# A nanobody against a Bradyrhizobium DUF6894 domain-containing protein

The target, a DUF6894 domain-containing protein from Bradyrhizobium: MSRYFFHVVGGDREYRDDNGLRFDSSQDAAAHAAKIAAELAQDGDQYRGFAVVVTDEDDRELKRVFVKLTEASS

The starting nanobody, numbered sequentially rather than by an antibody scheme: QVQLVESGGGLVQPGGSLRLSCAASGSTSNIYAEGWYRQAPGEQRESVASMFRMGLPVYADSVKGRFTISRDNAKNTVALQMNSLKPEDTAVYYCHALVLTSRSVTKYWGQGTQVTVSS

Predicted complex (target, then binder):
Amino acid sequence: MSRYFFHVVGGDREYRDDNGLRFDSSQDAAAHAAKIAAELAQDGDQYRGFAVVVTDEDDRELKRVFVKLTEASS
Amino acid sequence: QVQLVESGGGLVQPGGSLRLSCAASGSTSNIYAEGWYRQAPGEQRESVASMFRMGLPVYADSVKGRFTISRDNAKNTVALQMNSLKPEDTAVYYCHALVLTSRSVTKYWGQGTQVTVSS
């Protein structure tokens, strides 16, 4: 079980997660990042071009999941 | 297990200001992001402003320069300062929180507070 961090990047802006969460594998952490990205996509266009970046404790990037905006129902 | 309670809504004239507040309780250490949505009658709910636990505010284009989101970590509150209000800002405003645990990614919502901008 290792600790993984879920950072958010967009353009020249960045949120660095300094808390992290423990998972059995990097694959489980990547699945979590996909869920975070989906929630941001549902929030709206202000997250266009953003990504959720998964790192380990050594700040090594393991996965980058882009926020894919869904078409709004209207 | 997070409860969100909004306050600060009301009736205000165009050009006026209001400050909304959202108090979070429960398992608040797991909050990853918080923000505000709004919904006017007959329209879809839209995000207004949000921020991650340690900063990075993000705003809808329609409110940039007029609205400011801020956080008081000691009180577990997030506030939305709304200036230069317009009739089109009339809506129910909802606080929301994105909560992360190793087992789940869950969004919680408050019950909403009415903001009416009218002369």

All structures and changes in binding described here are computational predictions, and none has been checked by experiment.

## Contacts across the CDR loops

The first mutant, S50->L/V58->Y/V105->K, is expected to be a much weaker binder than the starting design, which serves as our initial reference. In the reference, S50 of CDR2 hydrogen-bonds to target Y47, and its neighbour V58 lies against target Q46, Y47 and F50. V105 of CDR3 rests on the target helix at H32, K35 and I36.

The mutant cannot be placed on the target with confidence, so we can reason only from the old contacts. Leucine has no hydroxyl to offer, tyrosine needs more room than valine, and lysine brings a positive charge close to target K35. Any of these could be responsible.

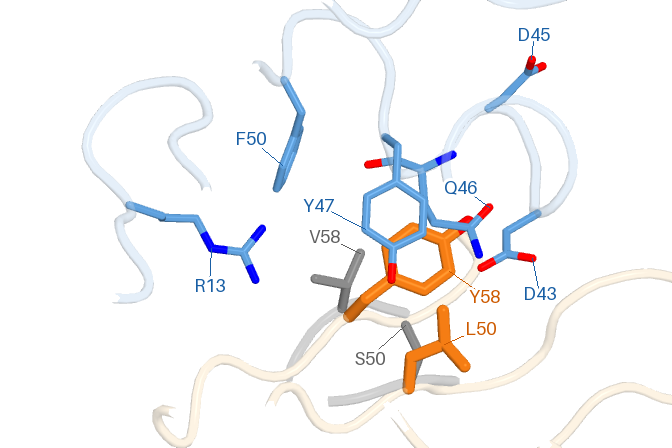
V58->Y and S50->L laid onto the reference pose near target Q46, Y47 and F50, with old side chains in gray, new ones in orange and target residues in blue. Dashes in these pictures mark polar contacts in a single prediction; the text counts only contacts that most of the models share.

With N30->G/K107->R, predicted binding is stronger. Position 30, in CDR1, makes no lasting contact as either residue. In CDR3, K107 forms salt bridges with target E39 and D43, and arginine keeps these while adding a hydrogen bond to the backbone of E39. Elsewhere, binder Y37 and S47 gain hydrogen bonds with target Q42 and Q46, and binder L56 reaches target V8.

Arginine's broad guanidinium group can donate hydrogen bonds in several directions, which plausibly suits this acidic stretch of helix, although the glycine may also contribute. Both substitutions pass into the new reference.

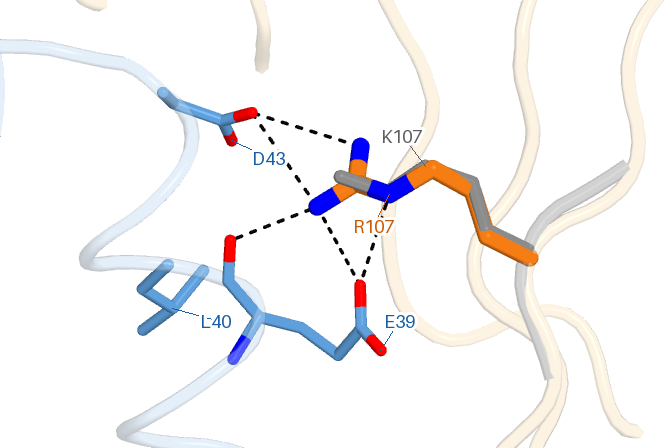
K107->R beside target E39, L40 and D43.

S29->I/Y32->E/R103->D leaves predicted binding about the same. In the reference, Y32 of CDR1 hydrogen-bonds to the backbone of target F6 and nestles among F6, V8, Y15 and I36. Glutamate keeps only the I36 contact and instead hydrogen-bonds to target H32. Binder positions 29 and 103 lose their faint contacts with target N19 and H32, respectively.

The nanobody also adopts a different pose, so this result does not show that glutamate can stand in for tyrosine in the original arrangement. The reference is unchanged.

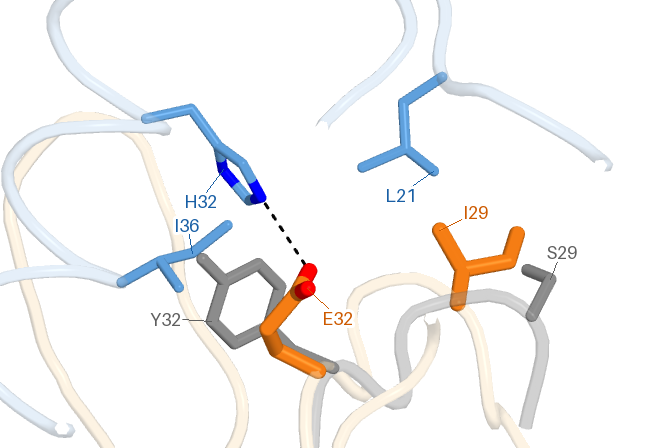
Y32->E and S29->I near target L21, H32 and I36, with the old binder laid onto the new pose.

## CDR3 along the target helix

The single substitution T101->I is expected to give a weaker binder. T101 makes a backbone hydrogen bond with target H32, whereas isoleucine has no stable contact. Binder S104 and V105 also lose hold of H32, and the bond from binder S47 to target Q46 disappears. Binder R103 finds a salt bridge with target D28 and a backbone hydrogen bond with K35, evidently without making up the difference.

Notice that changing a side chain can cost a backbone interaction. The small, polar threonine probably supports a loop shape that presents several residues to H32, so we keep it.

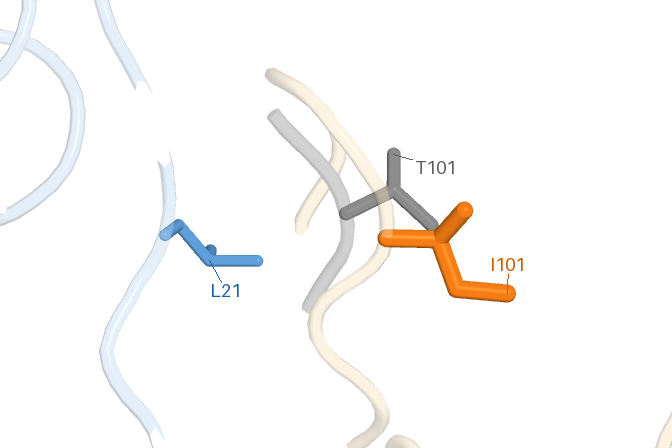
T101->I shown with target L21.

Predicted binding is also weaker for S102->M/R107->K. Serine 102 lies against target F23, while methionine contacts target M1 instead. Lysine 107 retains the salt bridges to E39 and D43 but gives up the hydrogen bond to the E39 backbone. Binder S47 loses its bond to target Q46, and binder L56 separates from target V8 and F50.

This largely undoes the contacts that arrived with arginine, which points toward position 107, though the methionine cannot be cleared. Neither substitution is retained.

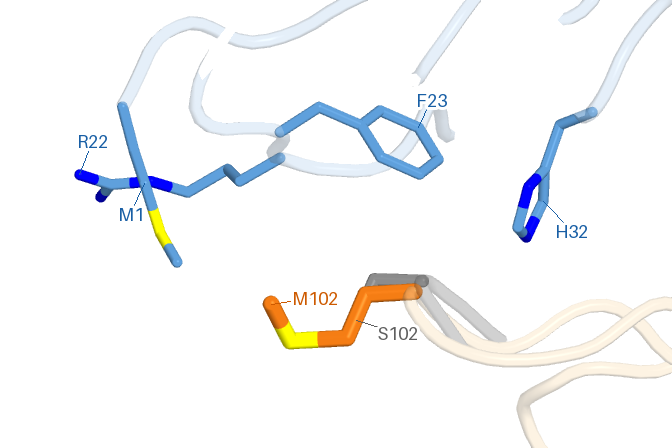
S102->M near target M1, R22, F23 and H32.

## The hydrophobic patch and the loops around it

A33->M yields what is expected to be a stronger binder. This CDR1 alanine has no persistent contact with the target, but methionine extends to target L40. Binder R53 also settles against target Y15, while binder Y37, S47 and L56 lose contacts with target Q42, Q46 and F50, respectively.

A flexible, nonpolar side chain is a good match for a leucine surface, and it may fill space that alanine leaves empty. Since this is the only substitution, the improvement belongs to it, and M33 joins the reference.

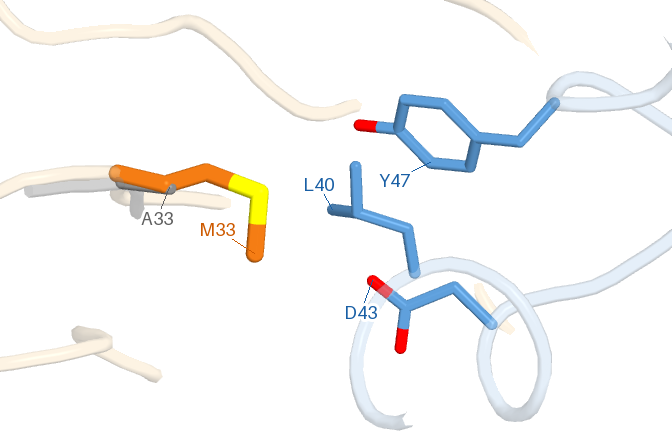
A33->M beside target L40, D43 and Y47.

R103->L makes no appreciable difference to predicted binding. Both side chains only graze target H32. Trading a charge for a hydrophobic group with so little effect suggests that this CDR3 position sits at the margin of the interface. The reference keeps arginine.

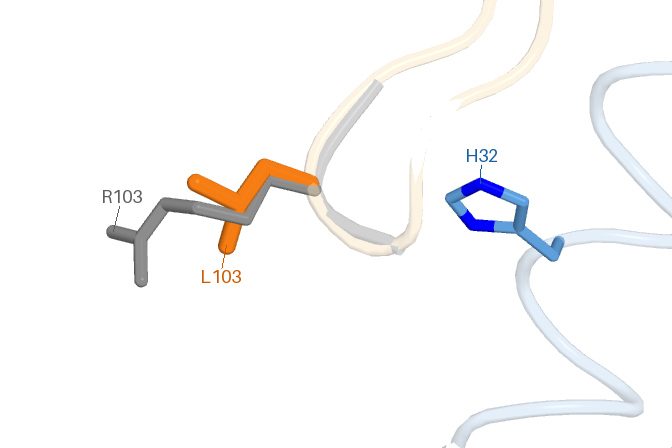
R103->L next to target H32.

For F52->Y/S102->L/S104->D, predicted binding is much weaker. F52 of CDR2 sits among target V8, Y15, L40 and Y47. Tyrosine adds a hydrogen bond to Y47 but loses L40. In CDR3, leucine 102 leans on target F23, which serine only brushes in this reference, and aspartate 104 keeps the backbone hydrogen bond to H32 while adding a salt bridge to K35. Binder L100 gains target F6, but binder L56 and V58 lose target V8 and F50.

New polar contacts do not guarantee improvement, because polar groups must shed water to make them. A hydroxyl may be unwelcome in the hydrophobic patch around binder position 52, but the three substitutions cannot be separated, and all are dropped.

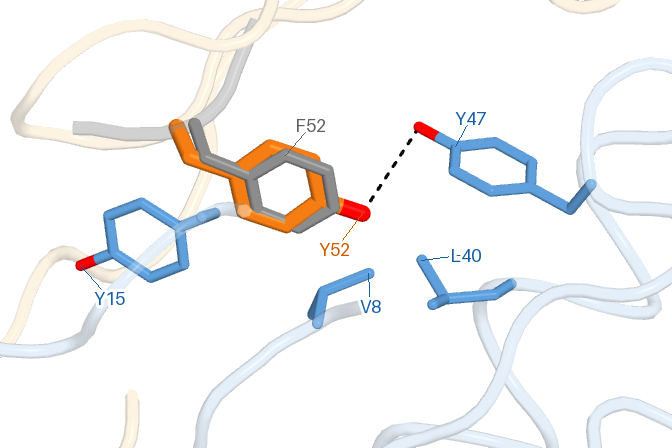
F52->Y among target V8, Y15, L40 and Y47.

The mutant Y32->H/L100->P/R107->T is expected to be a far weaker binder. No reliable pose emerges for it. In the reference, Y32 engages the target strand at F6, L100 touches target L21 and I36, and R107 pairs with target E39 and D43. Histidine offers a smaller and more polar ring, proline restricts the CDR3 backbone, and threonine is short and uncharged. Disturbing these anchors together may leave too little to hold the nanobody in place, and the reference stands.

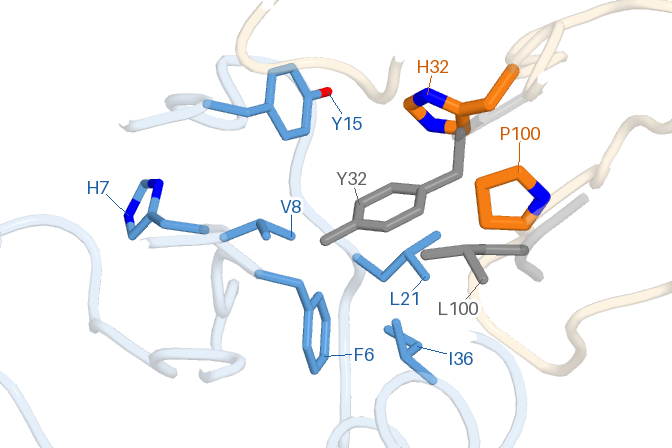
Y32->H and L100->P laid onto the reference pose near target F6, V8, Y15, L21 and I36.

Predicted binding is stronger for E34->M/P57->R/R103->L. Position 34, in CDR1, has no regular target contact before or after. In CDR2, P57 makes a backbone hydrogen bond with target R13 that arginine does not keep. Position 103 still just skims target H32.

The new contacts appear elsewhere. Binder R53 forms a salt bridge with target D17 and lies against N19, and binder M54 reaches target V8. Meanwhile binder Y32 loses target V8 and Y15, and M33 loses L40. Since R103->L alone is neutral, the likelier cause is position 34 or 57, perhaps through a resettling of the loops. All three substitutions enter the reference.

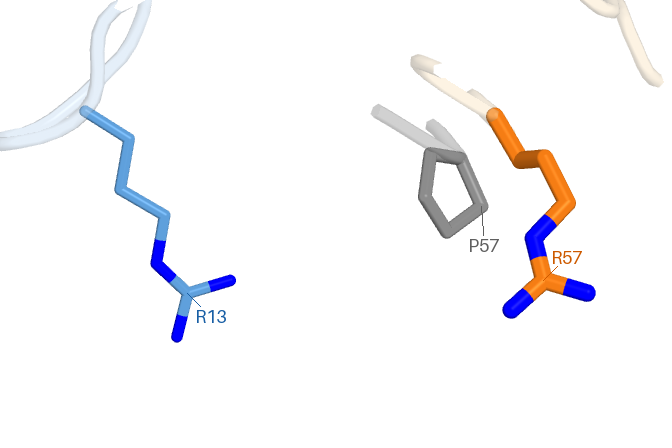
P57->R near target R13.

## The CDR3 tip and the acidic patch

With L103->V, predicted binding is essentially unchanged. Valine, like leucine, makes only glancing contact with target H32, again suggesting a tolerant position. Leucine stays.

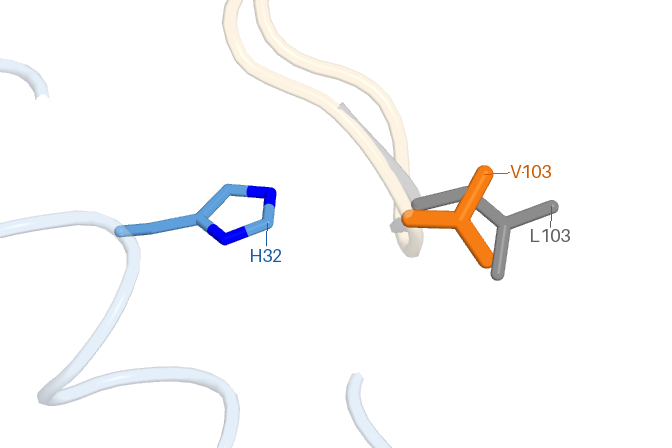
L103->V next to target H32.

R107->H is expected to make a much weaker binder. Histidine still touches and hydrogen-bonds to target E39, but the salt bridges to E39 and D43 are gone, and binder V58 loses target F50. Histidine is shorter than arginine and mostly uncharged at neutral pH. This isolated substitution is good evidence that the acidic patch favors a long, positive side chain, and R107 remains.

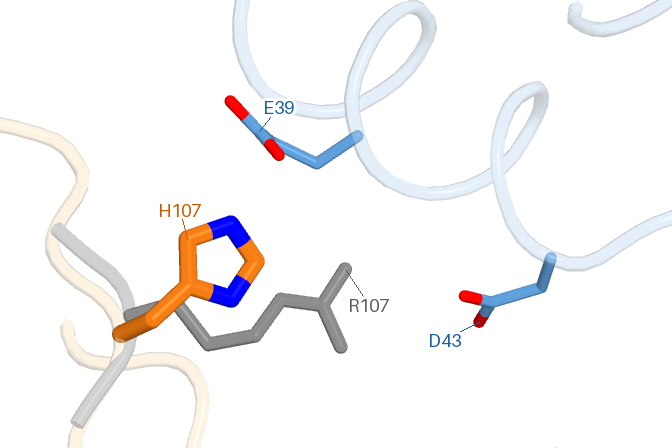
R107->H facing target E39 and D43.

Predicted binding holds about level with S102->K. Serine lightly brushes target L21, R22, F23 and H32, whereas lysine contacts target M1. The exchange seems to matter little, and the reference keeps serine. Methionine at 102 reaches the same target residue, so this result adds some weight to the idea that the loss with S102->M/R107->K arises at position 107.

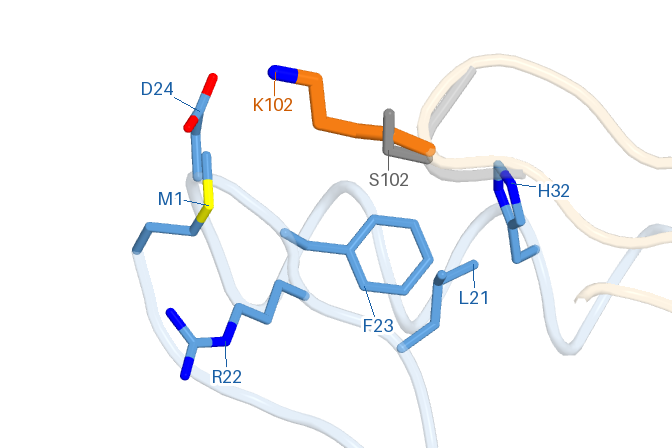
S102->K near target M1, L21, R22, F23, D24 and H32.

L103->M/R107->I is expected to be a weaker binder. Methionine 103 remains on the fringe of target H32. Isoleucine 107 rests against target E39 but can make neither the salt bridges nor the backbone hydrogen bond, and binder V58 again loses target F50. Given the tolerance of position 103, the missing arginine is the probable cause, though the contacts do not explain why the penalty is smaller than with histidine. The mutant is set aside.

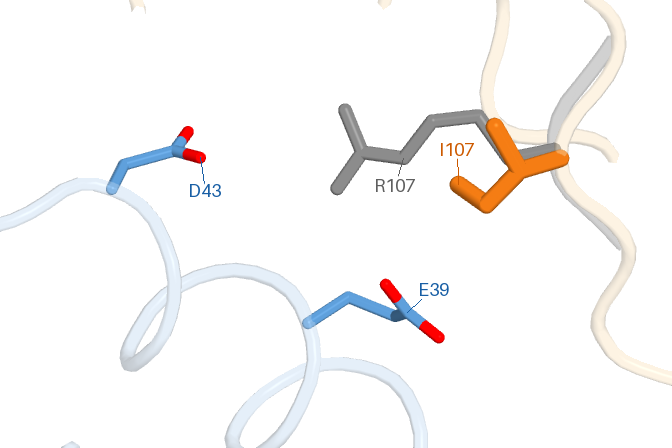
R107->I facing target E39 and D43.

## Contacts around target F6, I36 and Y47

Predicted binding is far weaker with Y32->N/V58->I/L103->K. Asparagine 32 hydrogen-bonds to target Y15, abandoning the tyrosine's bond to the F6 backbone and its contacts with F6 and I36. Isoleucine 58 keeps the same partners as valine, target Q46, Y47 and F50, and lysine 103 loses touch with the target.

CDR2 rearranges as well. Binder M54 leaves target V8, R16 and D17, while binder F52, R53 and L56 gain target Y15, D18 and R13, respectively. Loss of the aromatic ring at 32 is a plausible cause in this pose, but it is not isolated. None of these substitutions is kept.

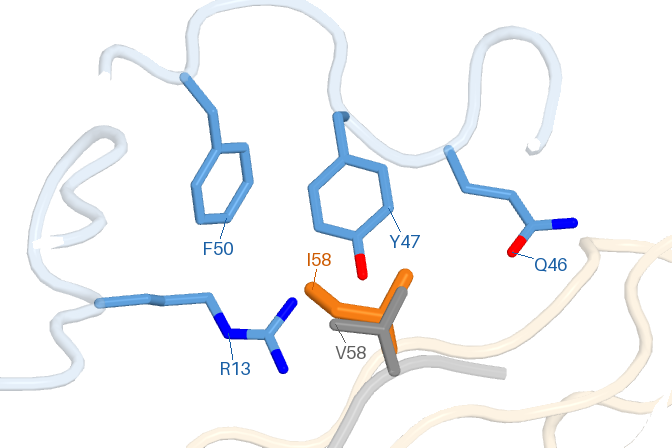
V58->I near target R13, Q46, Y47 and F50.

L100->Y/S104->T is expected to be a much weaker binder. Tyrosine 100 retains leucine's contact with target I36, adds F6 and L21, and hydrogen-bonds to D17. Threonine 104 preserves the backbone hydrogen bond to target H32. These contacts do not account for the loss. The larger ring or the branched threonine might strain CDR3, and the reference is retained.

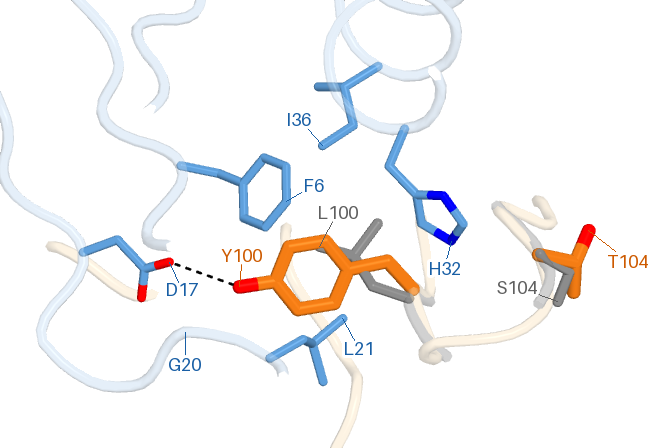
L100->Y and S104->T near target F6, D17, G20, L21, H32 and I36.

## What this target wants from a binder

The best design overall carries N30->G/A33->M/E34->M/P57->R/R103->L/K107->R. Its interface is modelled with confidence, and its predicted binding is much stronger than that of the starting nanobody.

Its sequence is: QVQLVESGGGLVQPGGSLRLSCAASGSTSGIYMMGWYRQAPGEQRESVASMFRMGLRVYADSVKGRFTISRDNAKNTVALQMNSLKPEDTAVYYCHALVLTSLSVTRYWGQGTQVTVSS

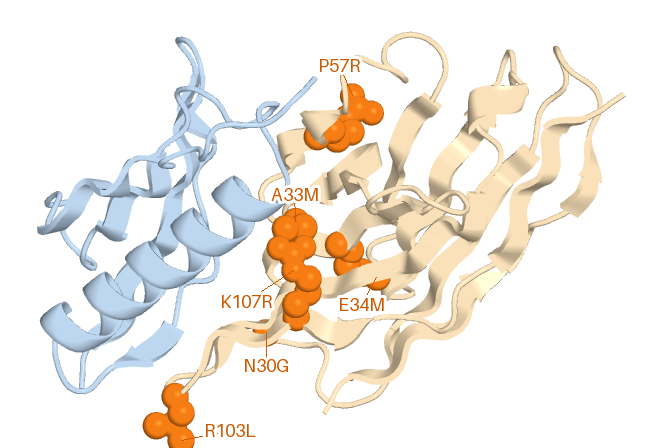
The final complex, with the target in pale blue, the binder in pale orange and the side chains that differ from the start as orange spheres.

The predictions most clearly favor a long, positive side chain at binder position 107, preferably arginine, facing target E39 and D43. Further along that helix, they favor keeping CDR3 compact, with T101 and S104 making backbone hydrogen bonds to target H32, and the aliphatic L100 and V105 against I36.

On the neighbouring surface, the favored design places the aromatic Y32 at target F6 and the nonpolar F52, M54, L56 and V58 across the patch formed by target V8, Y15, L40, Y47 and F50. Polar groups complete the interface, with binder S50 bonding to target Y47, Y37 to D43 and R53 to D17. Methionine is favored over alanine at 33, although its L40 contact does not persist in the final model. G30, M34 and R57 come from improved combinations, and their individual value is unresolved.

Binder position 103, and to a lesser extent 102, appears to tolerate variety. The predictions argue against removing the charge at 107 or putting isoleucine at 101. More tentatively, because the evidence comes from combined substitutions, they discourage shrinking Y32 in this pose, replacing S50, F52, V58, L100 or S104 with bulkier residues, and introducing proline at 100 or lysine at 105.